Interviewer: A tyrosine flanked by positively charged side chains marks the site on our target, a bacterial four helix bundle protein.

The target sequence is: MGTIKRFEEIEGWQTARELTRLVYALSKEGEFSRDFGLCNQMRRAAVSIMSNIAEGFESRTQRLFIEFLGRARGSAGELSSQAYVALDAGYIHQSQFTQLFDLCQKCSRQITGFMAYLKTYPDQNRLREDEGDYRID

The starting minibinder is: NELKDRLNELNDSAKETVKDTTDPNALELADLFSDLFEAAMGNKIIGVLRAFIKFMDKFQEIIDKGEETDVHQELAILANEVVESFFDGYVPQ

Folding the sequences together gives this model.
């Protein structure tokens, strides 16, 4: 099987991008768009998932990569909690909440599975932390 | 090309929004917006993500202190549009 060569190939990152698109699509309509605080928090949380996965992939060591993936998973949890706030405020319908929440859970499972995979099958393209080098191809 | 034209429009709007302000919060948001704009123009996706987070953290700080103004809200709208436009136009190489 091929080595992942770009962070865009990581399933969790792809799901995080889908999450980000969904959050923007939902939060730019109606009364939701006028709650700048909640919009800011949710959009930031979605972008943070993408950022942490990408930064982790670009890190030099697998240990750092796994740390970034943990942060990404935390942001997915934060976004899922914020989805309840949007629902309770009446900004999104139950079906929209389910779509958003299920996507957060999918993202979290993908990140968790990838972390477990990395711990079981260390990426030989990465070096020990002390050496400070990396391979992407 | 279409993305770069849109990003330039958003940057022009940001400059117009703050051109006469002396508000330190607005000036700091404008600096953070400039970082976001430059990262997006350079197609630096990790830079875009980082710059957006820094911008939104500062914006949230302003809200938490009760110091938010319409200028801050407009800059936040523009920053969100940079992110939305960038990812709609982004194609991995």
């Amino acid at each position: 099987m091929g080595t992942i060569k770009r962070f865009e190939e990581i399933e969790g990152w792809q799901t995080a991008r889908e999450l980000t698109r969904l959050v923007y699509a939902l939060s730019k309509e109606g009364e939701f768009s006028r709650d700048f605080g909640l919009c800011n928090q949710m959009r930031r949380a979605a972008v943070s998932i993408m950022s942490n996965i990408a930064e982790g992939f670009e890190s030099r060591t697998q240990r750092l990569f796994i740390e970034f993936l943990g942060r990404a998973r935390g942001s997915a949890g934060e976004l899922s909690s914020q989805a309840y706030v949007a629902l309770d405020a009446g900004y999104i319908h139950q079906s929209q909440f389910t779509q958003l929440f299920d996507l957060c859970q999918k993202c979290s499972r993908q990140i968790t599975g990838f972390m477990a995979y990395l711990k079981t099958y260390p990426d030989q393209n990465r070096l020990r932390e002390d050496e400070g080098d990396y391979r992407i191809d | 090309n279409e993305l770069k034209d849109r990003l330039n429009e958003l940057n022009d709007s940001a400059k117009e929004t703050v051109k006469d302000t002396t508000d330190p919060n607005a000036l700091e948001l404008a600096d953070l917006f400039s970082d976001l704009f430059e990262a997006a123009m350079g197609n630096k996706i990790i830079g875009v993500l980082r710059a957006f987070i820094k911008f939104m953290d500062k914006f949230q700080e302003i809200i938490d202190k009760g110091e938010e103004t319409d200028v801050h809200q407009e800059l936040a709208i523009l920053a969100n549009e940079v992110v939305e436009s960038f990812f709609d136009g982004y194609v991995p190489q």

Designer: Every structure and binding effect here is predicted by computation rather than measured in a laboratory. Each design mutates the binder and is compared with the parent sequence, the best so far.

Interviewer: In binder helix 4, Asn80 hydrogen-bonds to target Tyr24 and touches Arg43, while Asp88 forms a salt bridge with target Arg21. Do N80F and D88S improve recognition?

Designer: No, predicted recognition worsens. Phe80 meets target Thr20, Tyr24 and Arg43 without the hydrogen bond, and Ser88 only grazes the target. Either lost polar interaction could be responsible.

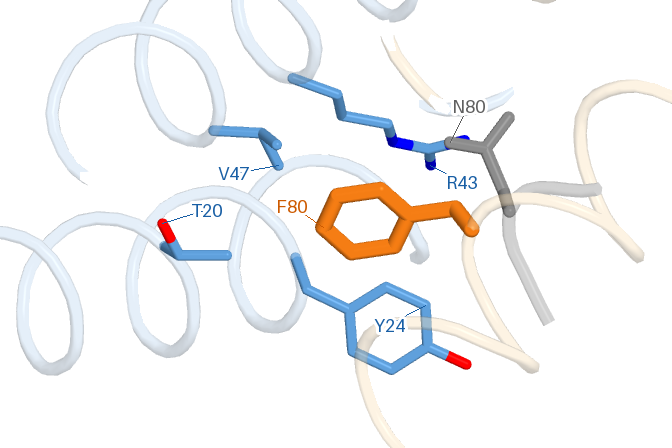
N80F, with the old side chain gray, the new one orange, and target Thr20, Tyr24 and Arg43 blue. Dashes in these pictures mark polar contacts in a single prediction; the text goes by what most predictions agree on, which may be fewer bonds.

Interviewer: Asp57, in binder helix 3, pairs with target Arg44; Glu84, in helix 4, pairs with target Lys28 and touches Tyr24. Is binding diminished with D57Q and E84I?

Designer: Yes, predicted binding is diminished. Ile84 still touches target Tyr24, but Gln57 hardly reaches Arg44. Losing two salt bridges to this basic surface probably explains it.

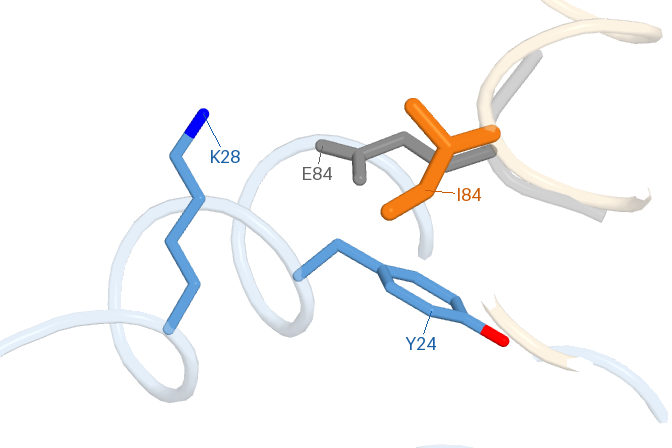
E84I beside target Tyr24 and Lys28.

Interviewer: In helix 3, Arg50 forms a salt bridge with target Glu55, and Phe52 rests against target Arg43 and Val47. Do R50P and F52D help or hurt?

Designer: They hurt badly in the prediction, leaving no reliable binding arrangement. Proline may disrupt the helix, and aspartate may bury a charge.

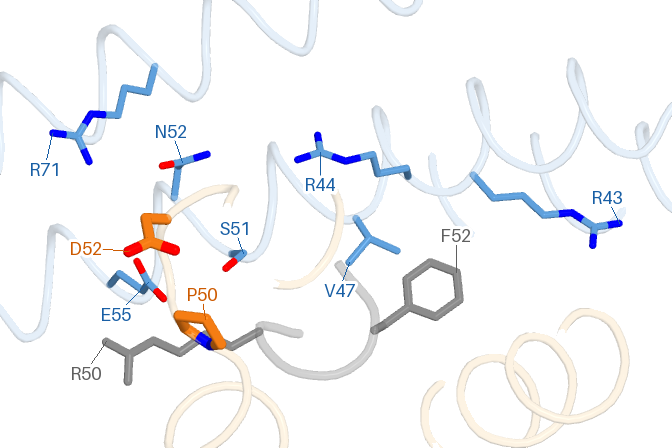
R50P and F52D overlaid on the parent's pose, near target Arg43, Val47 and Glu55.

Interviewer: Ala14, in helix 1, has no lasting target contact, while Asn80 bonds to target Tyr24. Does the design with A14V and N80W hold on more tightly?

Designer: Seemingly not; its modelled grip stays similar. Val14 remains uninvolved, and Trp80 lies against target Thr20 and Tyr24, perhaps offsetting the lost hydrogen bond.

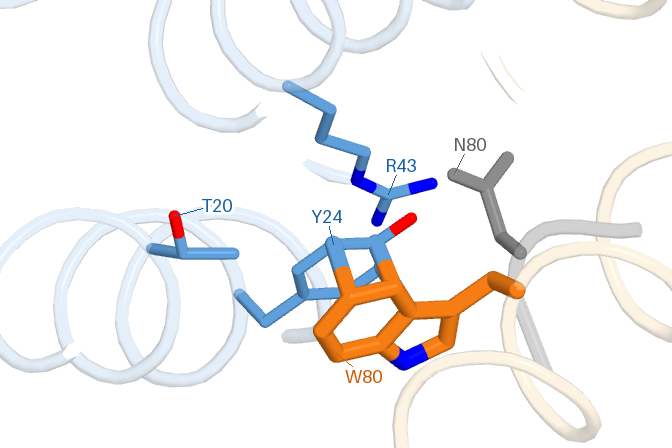
N80W with target Thr20, Tyr24 and Arg43.

Interviewer: Ile46, in helix 3, touches target Phe7, Ala54 and Glu58, and Asp57 pairs with target Arg44. Is binding gained or reduced with I46V and D57E?

Designer: Reduced, as computed. The smaller Val46 reaches only target Phe7, and Glu57 loses the salt bridge despite keeping its charge. Side-chain length may matter at either position.

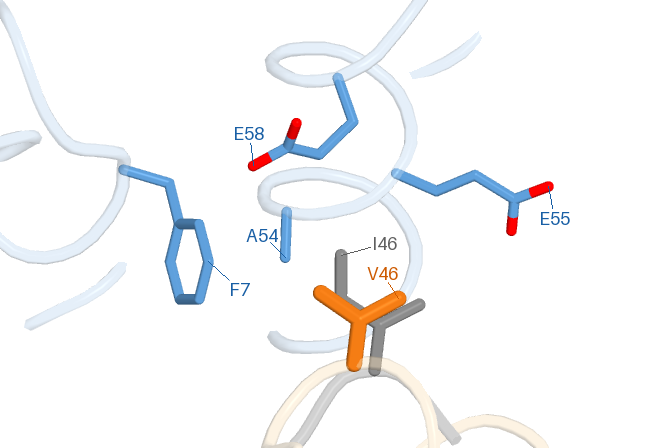
I46V with target Phe7, Ala54 and Glu58.

Interviewer: In helix 4, Phe87 touches target Met50 and makes backbone hydrogen bonds to Arg17 and Arg21; Asp88 pairs with target Arg21. Do F87Q and D88L improve recognition?

Designer: Yes, predicted recognition improves, and this becomes the parent sequence. Gln87 contacts target Met50 and Arg17, adding a hydrogen bond to the latter's backbone. Leu88 only brushes target Arg21, so a better fit at 87 may outweigh the lost salt bridge, though this design cannot separate the two mutations.

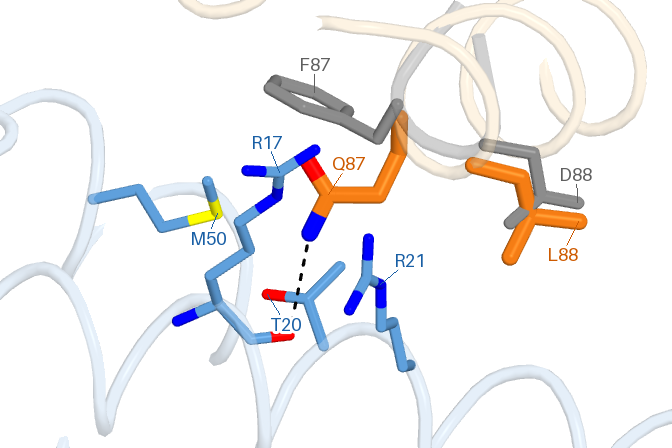
F87Q and D88L with target Arg17, Arg21 and Met50.

Interviewer: Leu49, in helix 3, nestles among target Val47, Met50 and Ser51, and Phe52 covers target Arg43 and Val47. Is binding diminished with L49K and F52Y?

Designer: Yes, predicted binding is greatly diminished, and no dependable complex emerges. This largely nonpolar patch probably accommodates lysine's charge or tyrosine's hydroxyl poorly.

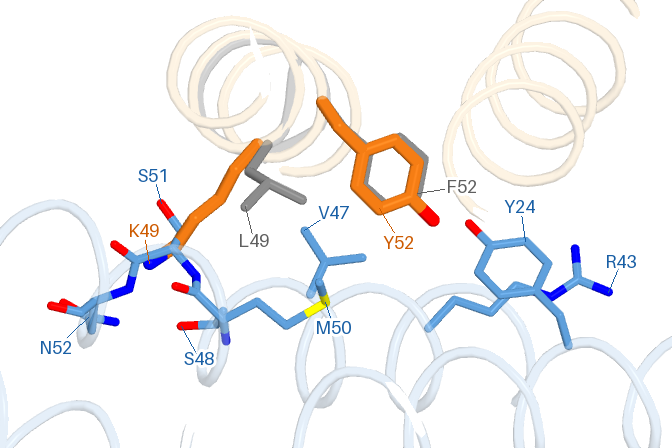
L49K and F52Y overlaid on the parent's pose, near target Arg43, Val47 and Met50.

Interviewer: Gln87 engages target Arg17 and Met50, while Tyr90, in the binder's tail loop, hydrogen-bonds to target Glu8 and Arg17. Do Q87R and Y90H help or hurt?

Designer: They are predicted to hurt. Arg87 sits near target Arg21, likely repelling it. His90 loses the tyrosine's bonds, and the binder's Pro92 and Gln93 release target Glu8 and Arg6.

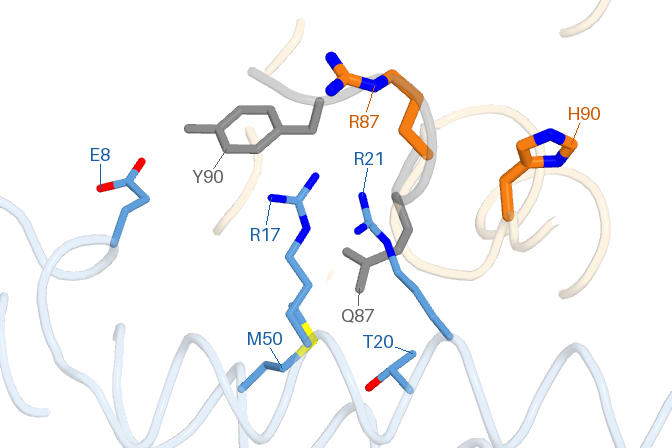
Q87R and Y90H with target Glu8, Arg17 and Arg21.

Interviewer: Ile53, in helix 3, touches target Val47 and Ser48, and Asn80 bonds to target Tyr24. Do I53M and N80F give a tighter hold?

Designer: Seemingly not; the modelled grip loosens sharply. Met53 adds contact with target Arg44, but Phe80 lacks the hydrogen bond, Leu49 leaves target Val47, and Gln87 leaves target Met50. Central packing may be disturbed, though the contacts don't fully explain so large a drop.

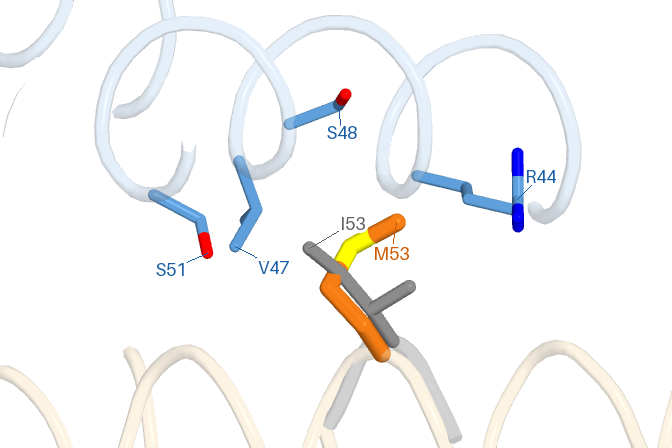
I53M with target Arg44, Val47 and Ser48.

Interviewer: Phe52 lies against target Arg43 and Val47, while Ile77, in helix 4, makes no consistent contact. Is binding gained or reduced with F52R and I77K?

Designer: Greatly reduced in the prediction, with the binder's placement uncertain. Both mutations add positive charge against an arginine-rich target, and losing the aromatic ring may compound that.

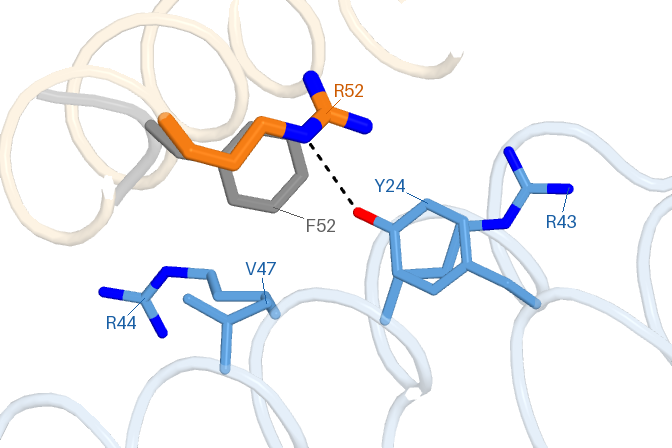
F52R with target Arg43, Arg44 and Val47.

Interviewer: F52W enlarges that ring beside target Val47, and N80Y replaces the asparagine bonded to target Tyr24. Do they improve recognition?

Designer: No, predicted recognition worsens severely, without a convincing docked structure. Either larger side chain could crowd the interface.

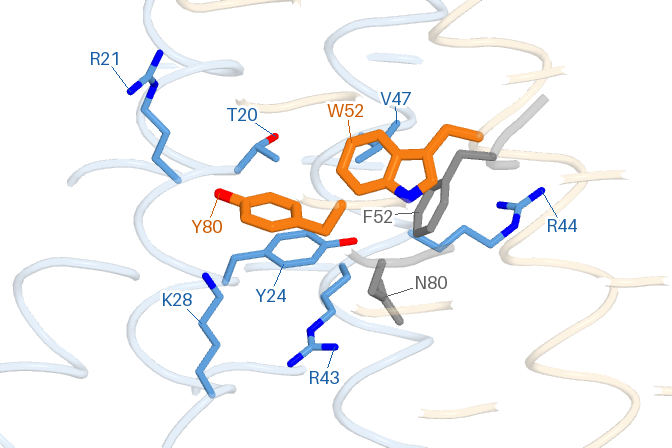
F52W and N80Y with target Tyr24, Arg43 and Val47.

Interviewer: N80G removes that same asparagine side chain, and Q87L replaces the glutamine bonded to the backbone of target Arg17. Is binding diminished?

Designer: Yes, computed binding is diminished. Leu87 touches target Met50 and makes backbone bonds to Arg17 and Arg21, but Gly80 scarcely meets target Tyr24, which the binder's Val83 also leaves. Glycine may cost both contact and helix stability.

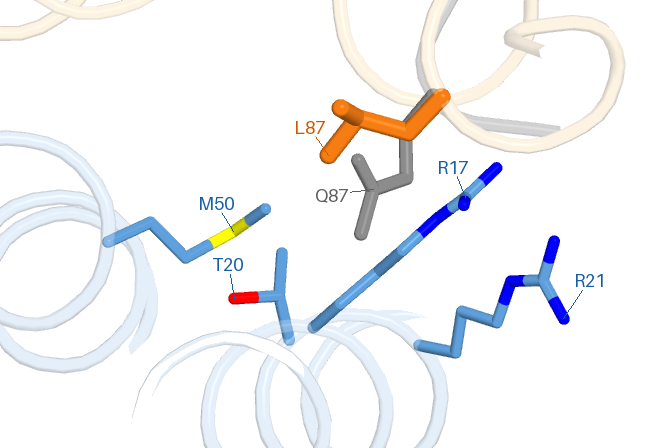
Q87L with target Arg17, Arg21 and Met50.

Interviewer: In helix 3, Ile46 contacts target Phe7, Ala54 and Glu58, while Phe59 just skims target Asn40. Do I46L and F59W help or hurt?

Designer: Neither, in the prediction. Leu46 keeps only target Ala54, whereas Trp59 settles against target Phe36 and Asn40. Loss and gain may cancel.

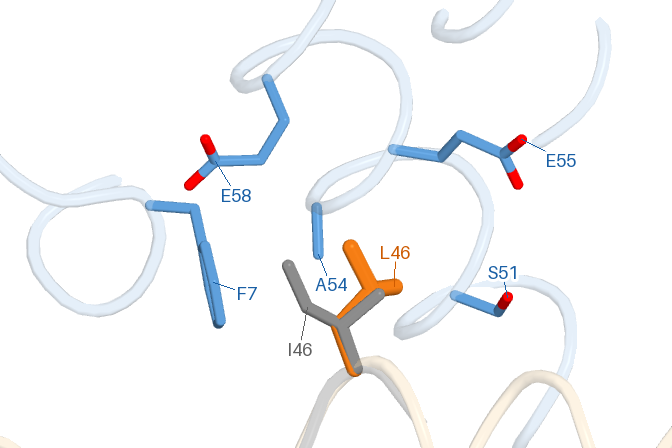
I46L with target Phe7, Ala54 and Glu58.

Interviewer: Leu49 sits against target Val47, Met50 and Ser51, and the terminal Gln93 makes a backbone bond to target Arg6. Does the design with L49R and Q93F hold on more tightly?

Designer: Seemingly not; its predicted grip loosens drastically, and no trustworthy arrangement appears. Charge in the nonpolar patch is the likelier cause, echoing L49K, although neither mutation appears alone.

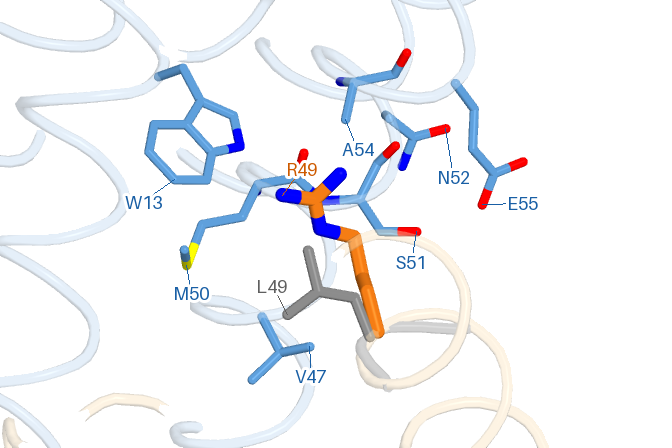
L49R overlaid on the parent's pose, near target Val47, Met50 and Ser51.

Interviewer: Gln87 contacts target Arg17 and Met50, and Leu88 hardly reaches target Arg21. Is binding gained or reduced with Q87L and L88D?

Designer: Gained, as modelled, making this the parent sequence. Leu87 touches target Thr20 and Met50, and both new residues make backbone bonds to target Arg21, whose charge should suit the restored Asp88. Only F87L now separates this design from the start, so the predictions favor leucine over phenylalanine, perhaps for its fit. That also points toward glycine as the liability when N80G accompanies Q87L.

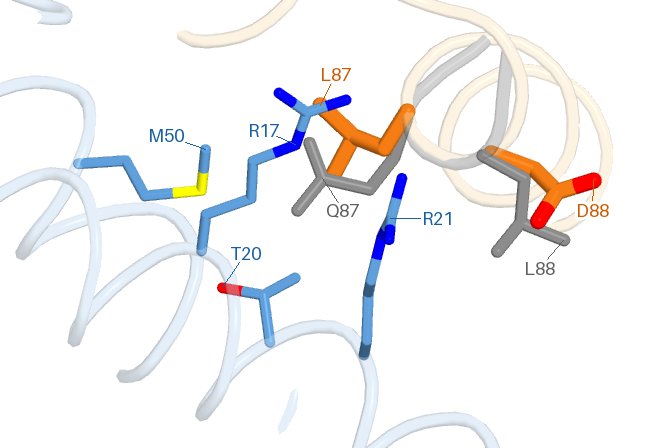
Q87L and L88D with target Thr20, Arg21 and Met50.

Interviewer: Met56, in helix 3, touches target Asn40 and Arg44; Glu84 pairs with target Lys28 and touches Tyr24. Do M56A and E84D improve recognition?

Designer: Yes, predicted recognition improves, and both are kept. Asp84 forms salt bridges with both target Arg21 and Lys28. Ala56 still touches target Arg44 and makes a backbone bond to Asn40, while Phe59 and Gln60 gain contacts around target Asn40. A few hydrogen bonds disappear elsewhere, but the shorter side chains may let the helices seat better. Neither mutation can take sole credit.

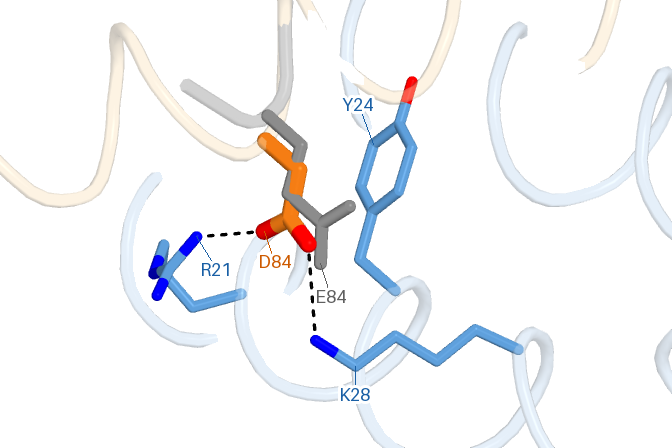
E84D with target Arg21, Tyr24 and Lys28.

Interviewer: Which design is best overall?

Designer: That last one, predicted to bind far better than the start. It carries M56A, E84D and F87L: NELKDRLNELNDSAKETVKDTTDPNALELADLFSDLFEAAMGNKIIGVLRAFIKFADKFQEIIDKGEETDVHQELAILANEVVDSFLDGYVPQ

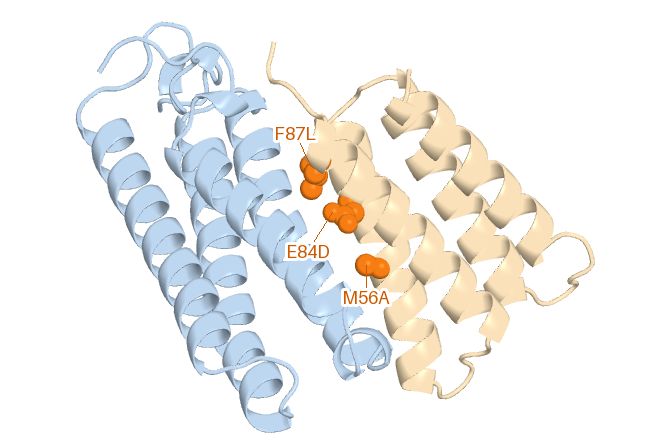
The final complex, target pale blue and binder pale orange, with the M56A, E84D and F87L side chains as orange spheres.

Interviewer: What does this target want from a binder?

Designer: The predictions favor a nonpolar center of Leu49, Phe52 and Ile53 around target Val47, extended by Ile46 against target Phe7 and Leu87 against target Met50. Around it they favor complementary charges: aspartates at binder positions 57, 84 and 88 for target Arg44, Lys28 and Arg21, and Arg50 for target Glu55. The best design also keeps Asn80 bonded to target Tyr24 and Tyr90 to target Glu8, with a small residue at 56.

Since the mutations come in pairs, individual blame is tentative. Still, the predictions disfavor charge at binder positions 49 and 52, larger rings at 52, arginine at 87, phenylalanine or glycine at 80, and proline within helix 3.